Scientist: The target is the bacterial hydrogenase maturation factor HypA: MHEISLIESVVALVEDERRKQDFSRVRMIRLRLGALGHAEPEALRFCFDAVTRGTIAEGARLDIDIVLGEGWCSSCSRTVPLEERFAACPICGNAPVQMTAGDELRVAEMEVE

The starting minibinder is: NPDDAEFYRALEAYLAEMRKVLAEDEDGSMKAKYKAAFTEIYTRLRAEGKAKLARKFGEEFVSVIQ

Structure prediction before any mutation:
Amino acid sequence: MHEISLIESVVALVEDERRKQDFSRVRMIRLRLGALGHAEPEALRFCFDAVTRGTIAEGARLDIDIVLGEGWCSSCSRTVPLEERFAACPICGNAPVQMTAGDELRVAEMEVE
Amino acid sequence: NPDDAEFYRALEAYLAEMRKVLAEDEDGSMKAKYKAAFTEIYTRLRAEGKAKLARKFGEEFVSVIQ
Repeated sequence: MHEISLIESVVALVEDERRKQDFSRVRMIRLRLGALGHAEPEALRFCFDAVTRGTIAEGARLDIDIVLGEGWCSSCSRTVPLEERFAACPICGNAPVQMTAGDELRVAEMEVE
Repeated sequence: NPDDAEFYRALEAYLAEMRKVLAEDEDGSMKAKYKAAFTEIYTRLRAEGKAKLARKFGEEFVSVIQ
């Protein structure tokens, strides 16, 4: 679990985008955070404040959207809800289902000036 | 290199003391002080070009402060 390096990657993305568009300030960054991932929202917010100090992203609002887990159950041939990694299918009980969503962190949106 | 080894020894001692202090921190005041100190140290390390050390400090700090 590496909340610092994740936020450092977000800031690098912002700097790359600044080189393309030459904006002067970031007003908001929206992250999508998988519920099955290892990053904690409170830790991400703390890291964001520290890492962005002195950068063009300082003072930006951080919005975190939680992405719920999903897995493929081969026995049922369908996507099912997945509340934990390696959990059994909630419909048929076969385990483990293959996780197909819910462990990512990515920048979904950025508002600049 | 020897400067990095000395940094890691100091980091281990710092984290050990932080765990001890936080274990007795009933009102969260010491946790807040450690968070403020972290931001200053992290920013200084980055400004000094010590990005790898700043990242390692951050990773270890976050694992303790949770």

Colleague: Every structure and binding effect we discuss is a computed prediction, and nothing has been measured.

Scientist: The first mutant changes binder phenylalanine 38 to isoleucine. In helix 2, the ring rests against the target's Ile4, Phe46 and Ala50. What happens?

Colleague: The modelled interface deteriorates sharply, with no reliable placement for the binder. Isoleucine is hydrophobic too, but its shorter, branched shape probably cannot cover the same surface.

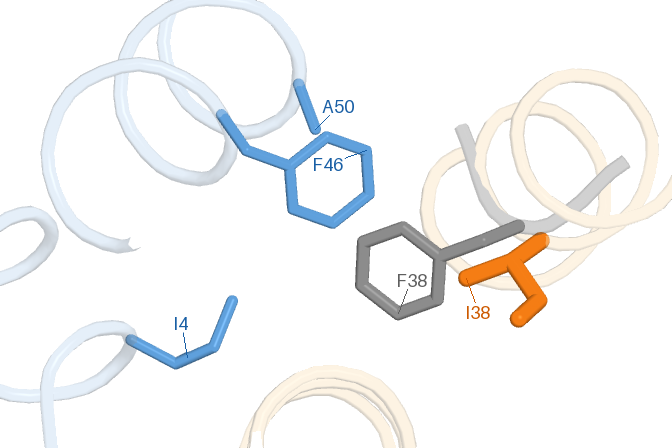
Phenylalanine 38 to isoleucine, overlaid on the earlier pose by target Ile4, Phe46 and Ala50, with the old side chain gray, the new one orange and target residues blue. The close-ups each come from a single predicted structure, whose polar contacts are dashed; the text goes by what most predictions agree on, which may be fewer bonds.

Scientist: What about binder tyrosine 42 to arginine? This helix 2 residue touches target Ile4 and Val51 and hydrogen-bonds to Glu8.

Colleague: That brings a large deterioration in the modelled interface, and the pose becomes uncertain. Arginine could in principle pair with Glu8, but its charge likely suits the hydrophobic neighbours poorly.

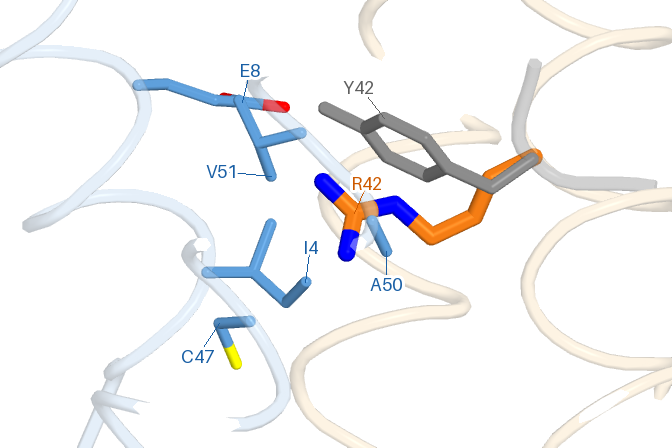
Tyrosine 42 to arginine, overlaid on the earlier pose near target Ile4, Glu8 and Val51.

Scientist: And threonine 43 to histidine, also in the binder's helix 2? The threonine only grazes target Ala50 and Arg53.

Colleague: The modelled interface improves, making this the running best. His43 hydrogen-bonds to the backbone of target Ala50 and lies against Val51 and Arg53. The larger polar ring seems to span a gap that threonine leaves open.

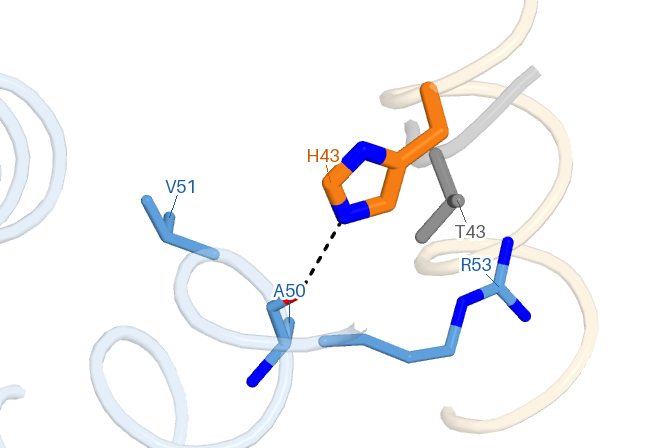
Threonine 43 to histidine, with target Ala50, Val51 and Arg53.

Scientist: Keeping His43, take binder phenylalanine 61 to asparagine. It sits in helix 3, against target Phe46.

Colleague: The modelled interface deteriorates badly, leaving no trustworthy arrangement of the chains. A small polar amide is presumably a poor substitute for a ring beside an aromatic partner.

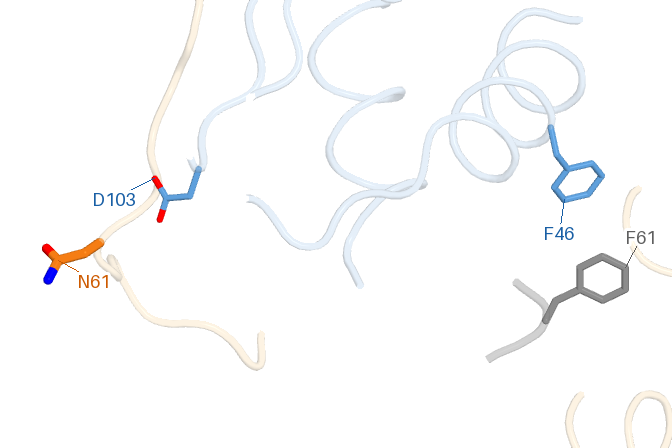
Phenylalanine 61 to asparagine, overlaid on the earlier pose near target Phe46 and Asp103.

Scientist: Next door is binder glutamate 60 to glutamine. The glutamate has no lasting contact with the target.

Colleague: The modelled interface is essentially unchanged, and the running best stays. Glutamine makes no lasting contact either, so the charge here appears to matter little.

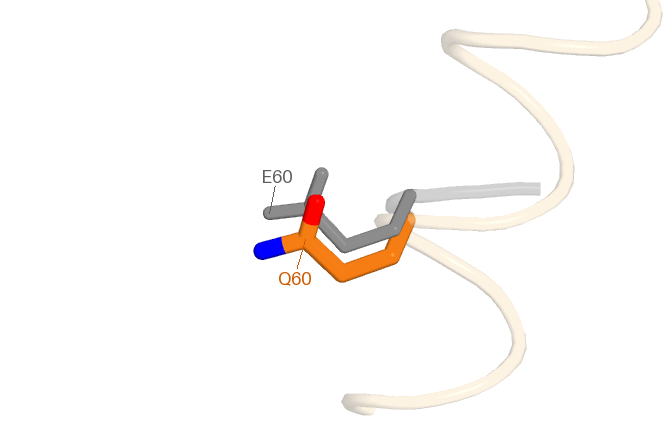
Glutamate 60 to glutamine, with no target residue near enough to draw.

Scientist: How about binder tyrosine 42 to phenylalanine? That keeps the ring touching target Ile4 and Val51 but removes the hydroxyl bonded to Glu8.

Colleague: Here the modelled interface deteriorates steeply, and the binder's position is unclear. Since only the hydroxyl differs, its hydrogen bond looks important alongside the ring.

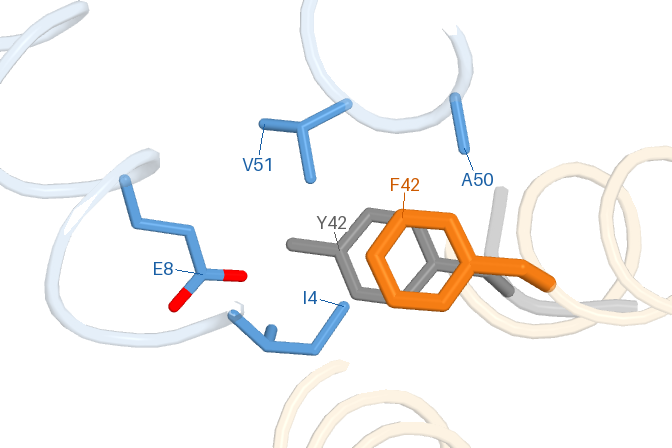
Tyrosine 42 to phenylalanine, with target Ile4, Glu8, Ala50 and Val51.

Scientist: This mutant combines binder glutamate 40 to alanine with glutamine 66 to leucine. In the running best, Glu40 in helix 2 forms a salt bridge with target Arg53, and Gln66, on the tail, touches target Ala43.

Colleague: Together they make the modelled interface deteriorate greatly, with no dependable pose. Alanine cannot form the salt bridge, which may matter, but the effects of the two changes cannot be separated.

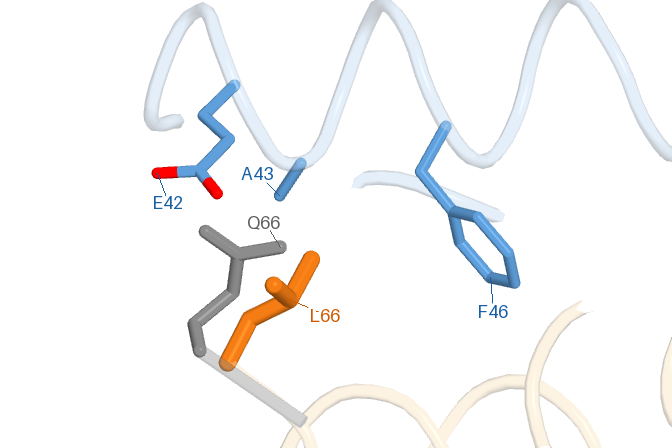
Glutamine 66 to leucine, with target Glu42, Ala43 and Phe46.

Scientist: In the binder's helix 3, what about arginine 55 to tryptophan with glutamate 59 to leucine? Arg55 touches target Ser5 and forms a salt bridge with Glu8, while Glu59 brushes target Met1, His2 and Ile4.

Colleague: The modelled interface deteriorates severely, and no clear binding position emerges. Losing the positive charge near Glu8 is one plausible cause, though either change could contribute.

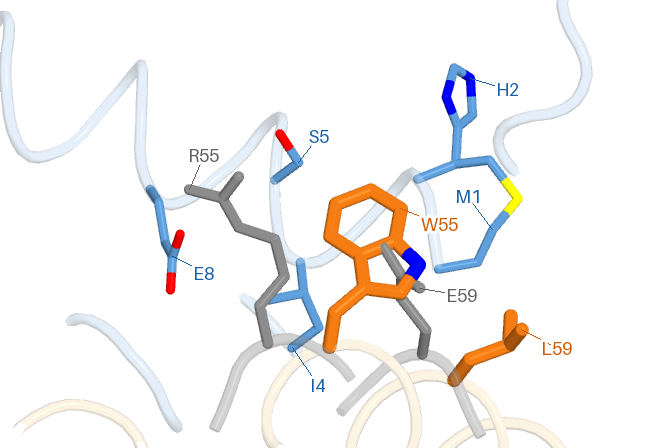
Arginine 55 to tryptophan and glutamate 59 to leucine, with target Met1, His2, Ile4, Ser5 and Glu8.

Scientist: Suppose we change binder tyrosine 42 to glutamate, where the tyrosine meets target Ile4, Val51 and Glu8.

Colleague: A large deterioration of the modelled interface follows, without a reliable pose. Glutamate has neither ring nor hydroxyl, and would probably repel Glu8.

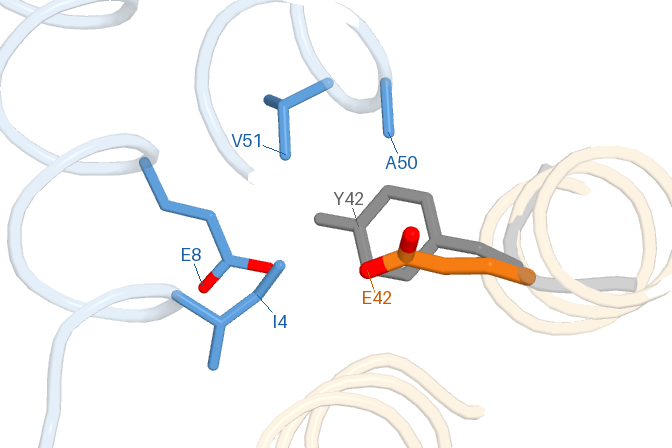
Tyrosine 42 to glutamate, overlaid on the earlier pose near target Ile4, Glu8 and Val51.

Scientist: And binder phenylalanine 61 to tyrosine, adding a hydroxyl to the ring that contacts target Phe46?

Colleague: The modelled interface deteriorates markedly, and the placement becomes doubtful. The hydroxyl may lack room or a bonding partner. As with asparagine, a polar group seems unwelcome here.

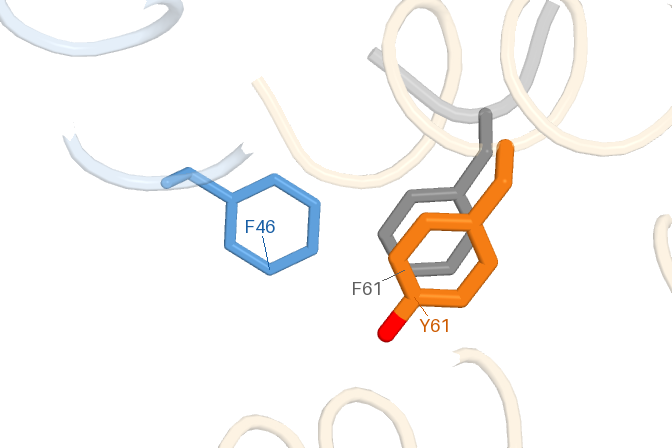
Phenylalanine 61 to tyrosine, with target Phe46.

Scientist: What does binder phenylalanine 61 to valine do at that same contact with target Phe46?

Colleague: The modelled interface deteriorates, though less than with asparagine or tyrosine. Val61 has no persistent target contact, while binder Val62 gains one with target Cys47. Valine likely preserves the nonpolar character but is too short to reach Phe46.

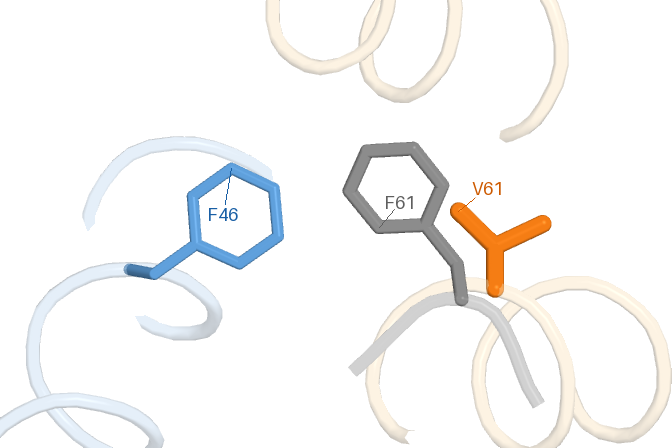
Phenylalanine 61 to valine, with target Phe46.

Scientist: Now binder arginine 55 to leucine, on its own. The arginine lies against target Ser5 and pairs with Glu8.

Colleague: The modelled interface deteriorates drastically, with no convincing pose. This isolates position 55 and suggests that a long, positive side chain suits these polar neighbours better than a hydrophobic one.

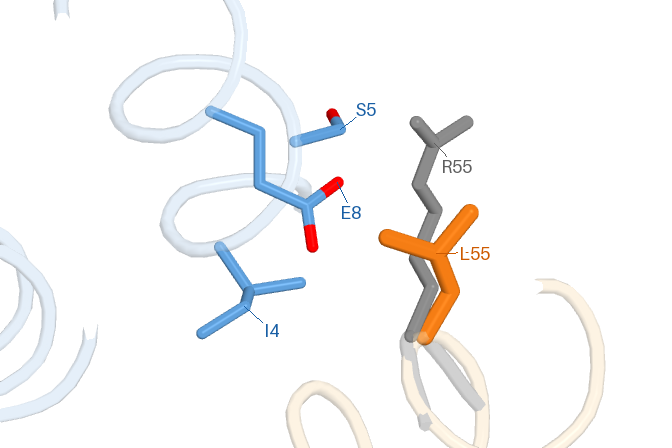
Arginine 55 to leucine, overlaid on the earlier pose near target Ile4, Ser5 and Glu8.

Scientist: Binder tyrosine 42 to arginine comes up again, now with His43 present. The tyrosine still contacts target Ile4, Val51 and Glu8.

Colleague: Again the modelled interface deteriorates sharply and the pose is unresolved. His43 apparently cannot make up for losing tyrosine's ring and hydroxyl.

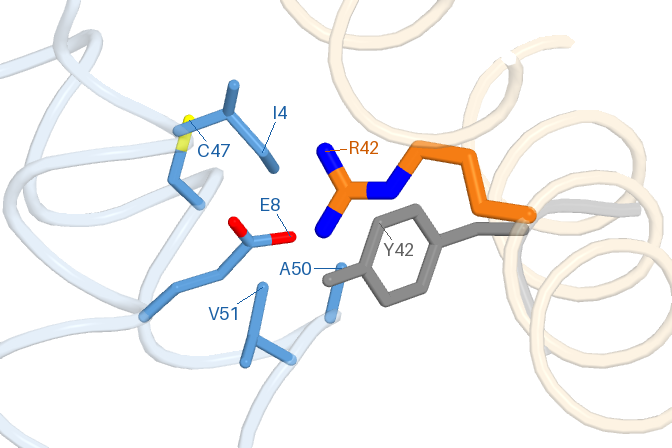
Tyrosine 42 to arginine, overlaid on the earlier pose by target Ile4, Glu8, Cys47, Ala50 and Val51.

Scientist: What about binder lysine 35 to glutamate together with phenylalanine 38 to tyrosine? Both helix 2 residues touch target Phe46, and Phe38 also meets Ile4 and Ala50.

Colleague: With this pair the modelled interface deteriorates heavily, and the binder has no settled position. Glutamate shortens lysine's hydrocarbon stretch and reverses its charge, while tyrosine brings a hydroxyl to a nonpolar patch. Either could be responsible.

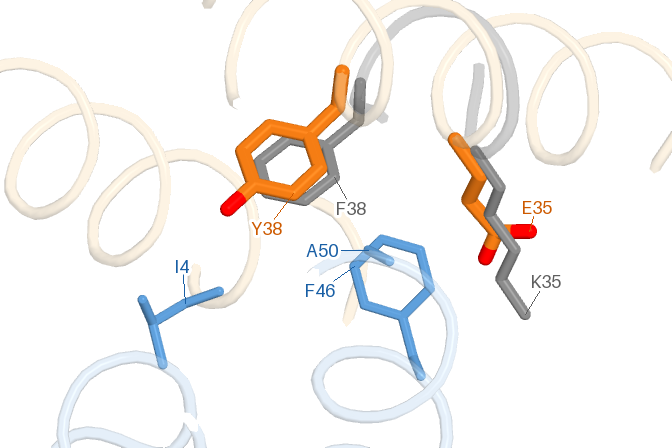
Lysine 35 to glutamate and phenylalanine 38 to tyrosine, with target Ile4, Phe46 and Ala50.

Scientist: Then binder glutamate 40 to arginine, at the salt bridge with target Arg53?

Colleague: The modelled interface deteriorates greatly, and the pose cannot be trusted. An attractive pair probably becomes a repulsive one, which argues for a negative charge here.

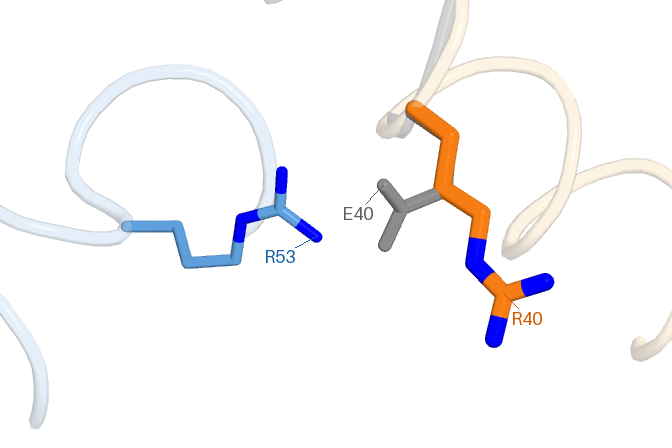
Glutamate 40 to arginine, overlaid on the earlier pose near target Arg53.

Scientist: And binder glutamine 66 to arginine, where the tail touches target Ala43?

Colleague: There is a steep deterioration in the modelled interface, with no reliable placement. A charged group may sit poorly against alanine, but the contacts do not explain so large an effect.

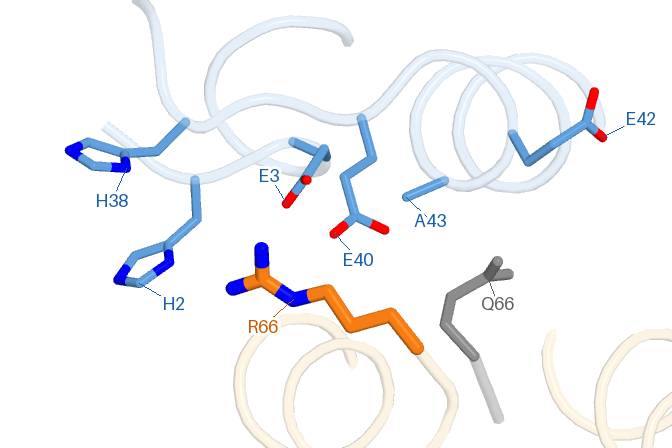
Glutamine 66 to arginine, with target residues including His2, Glu42 and Ala43.

Scientist: Take binder glutamate 59 to isoleucine. The glutamate only skims target Met1, His2 and Ile4.

Colleague: The modelled interface improves, and this becomes the running best. Ile59 settles against target His2, while binder Arg55 loses its contact with target Ser5. A nonpolar side chain may cover the histidine ring better. The earlier leucine came with a change at Arg55, so it does not contradict this.

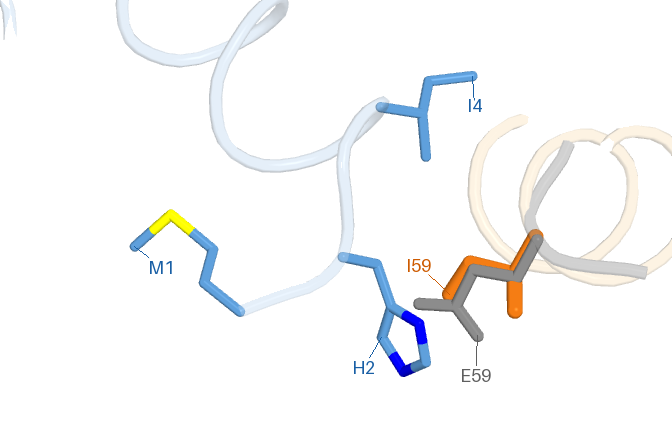
Glutamate 59 to isoleucine, with target Met1, His2 and Ile4.

Scientist: With His43 and Ile59 in place, consider binder glutamate 40 to tryptophan plus arginine 55 to isoleucine. These form salt bridges with target Arg53 and Glu8, respectively.

Colleague: The modelled interface deteriorates severely, leaving the pose in doubt. Neither replacement can form a salt bridge. That fits the single changes at both positions, though their shares here are unknown.

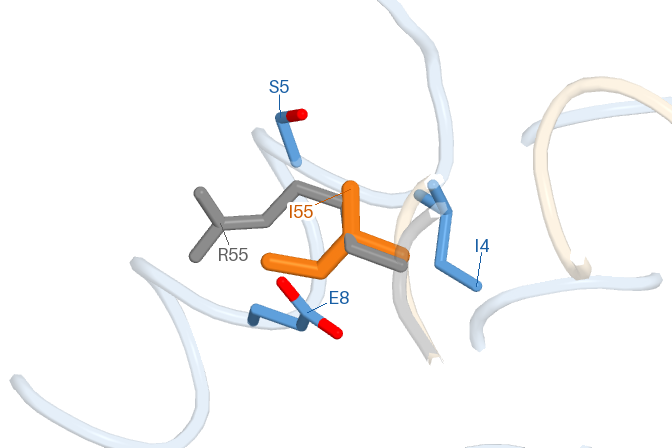
Arginine 55 to isoleucine, overlaid on the earlier pose near target Ile4, Ser5 and Glu8.

Scientist: What about binder lysine 52 to glutamate with glutamine 66 to phenylalanine? Lys52, in helix 3, has no lasting target contact, and Gln66 touches target Ala43.

Colleague: The modelled interface improves, giving a new running best. Glu52 stays clear of the target, while Phe66 lies against target Glu42, Ala43 and Phe46. The ring plausibly extends the hydrophobic contact, but neither change appears alone, so neither can take the credit.

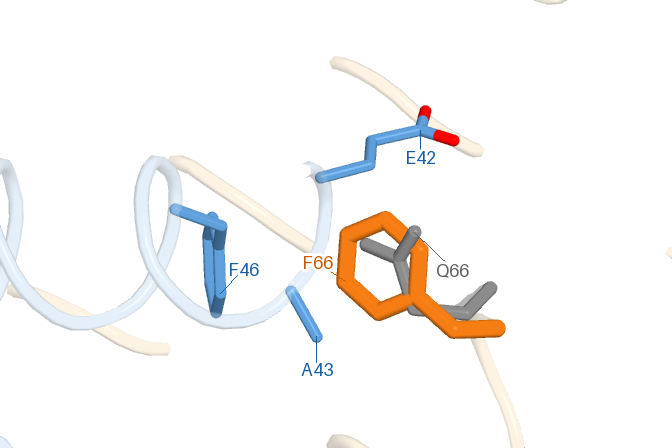
Glutamine 66 to phenylalanine, with target Glu42, Ala43 and Phe46.

Scientist: Which design is best overall?

Colleague: That one, carrying His43, Glu52, Ile59 and Phe66. Its modelled interface is confidently placed and greatly improved over the start. Its sequence is: NPDDAEFYRALEAYLAEMRKVLAEDEDGSMKAKYKAAFTEIYHRLRAEGKAELARKFGIEFVSVIF

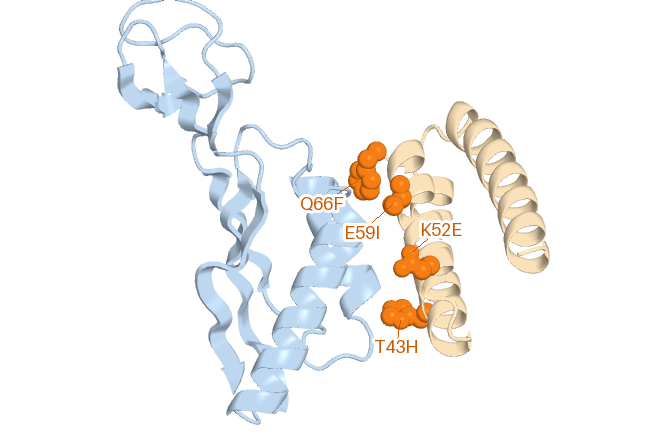
The final complex, with the target pale blue, the binder pale orange and side chains that differ from the start as orange spheres.

Scientist: So what does this target want from a binder?

Colleague: The predictions favor nonpolar cover around target Phe46, with phenylalanine at binder positions 38 and 61, supported by Lys35, Val62 and perhaps Phe66. Binder position 42 needs tyrosine, its ring against target Ile4 and Val51 and its hydroxyl toward Glu8.

They also favor complementary charges: binder Glu40 opposite target Arg53, and binder Arg46 and Arg55 beside target Glu8, although only Arg46 keeps that salt bridge in the final model. At the edges, they favor binder His43 bonding to the backbone of target Ala50, and binder Ile59 against target His2.

They argue against shrinking the binder's central rings, adding polar groups at position 61, removing Tyr42's hydroxyl, reversing the charge at 40, making 55 hydrophobic or placing arginine at 66.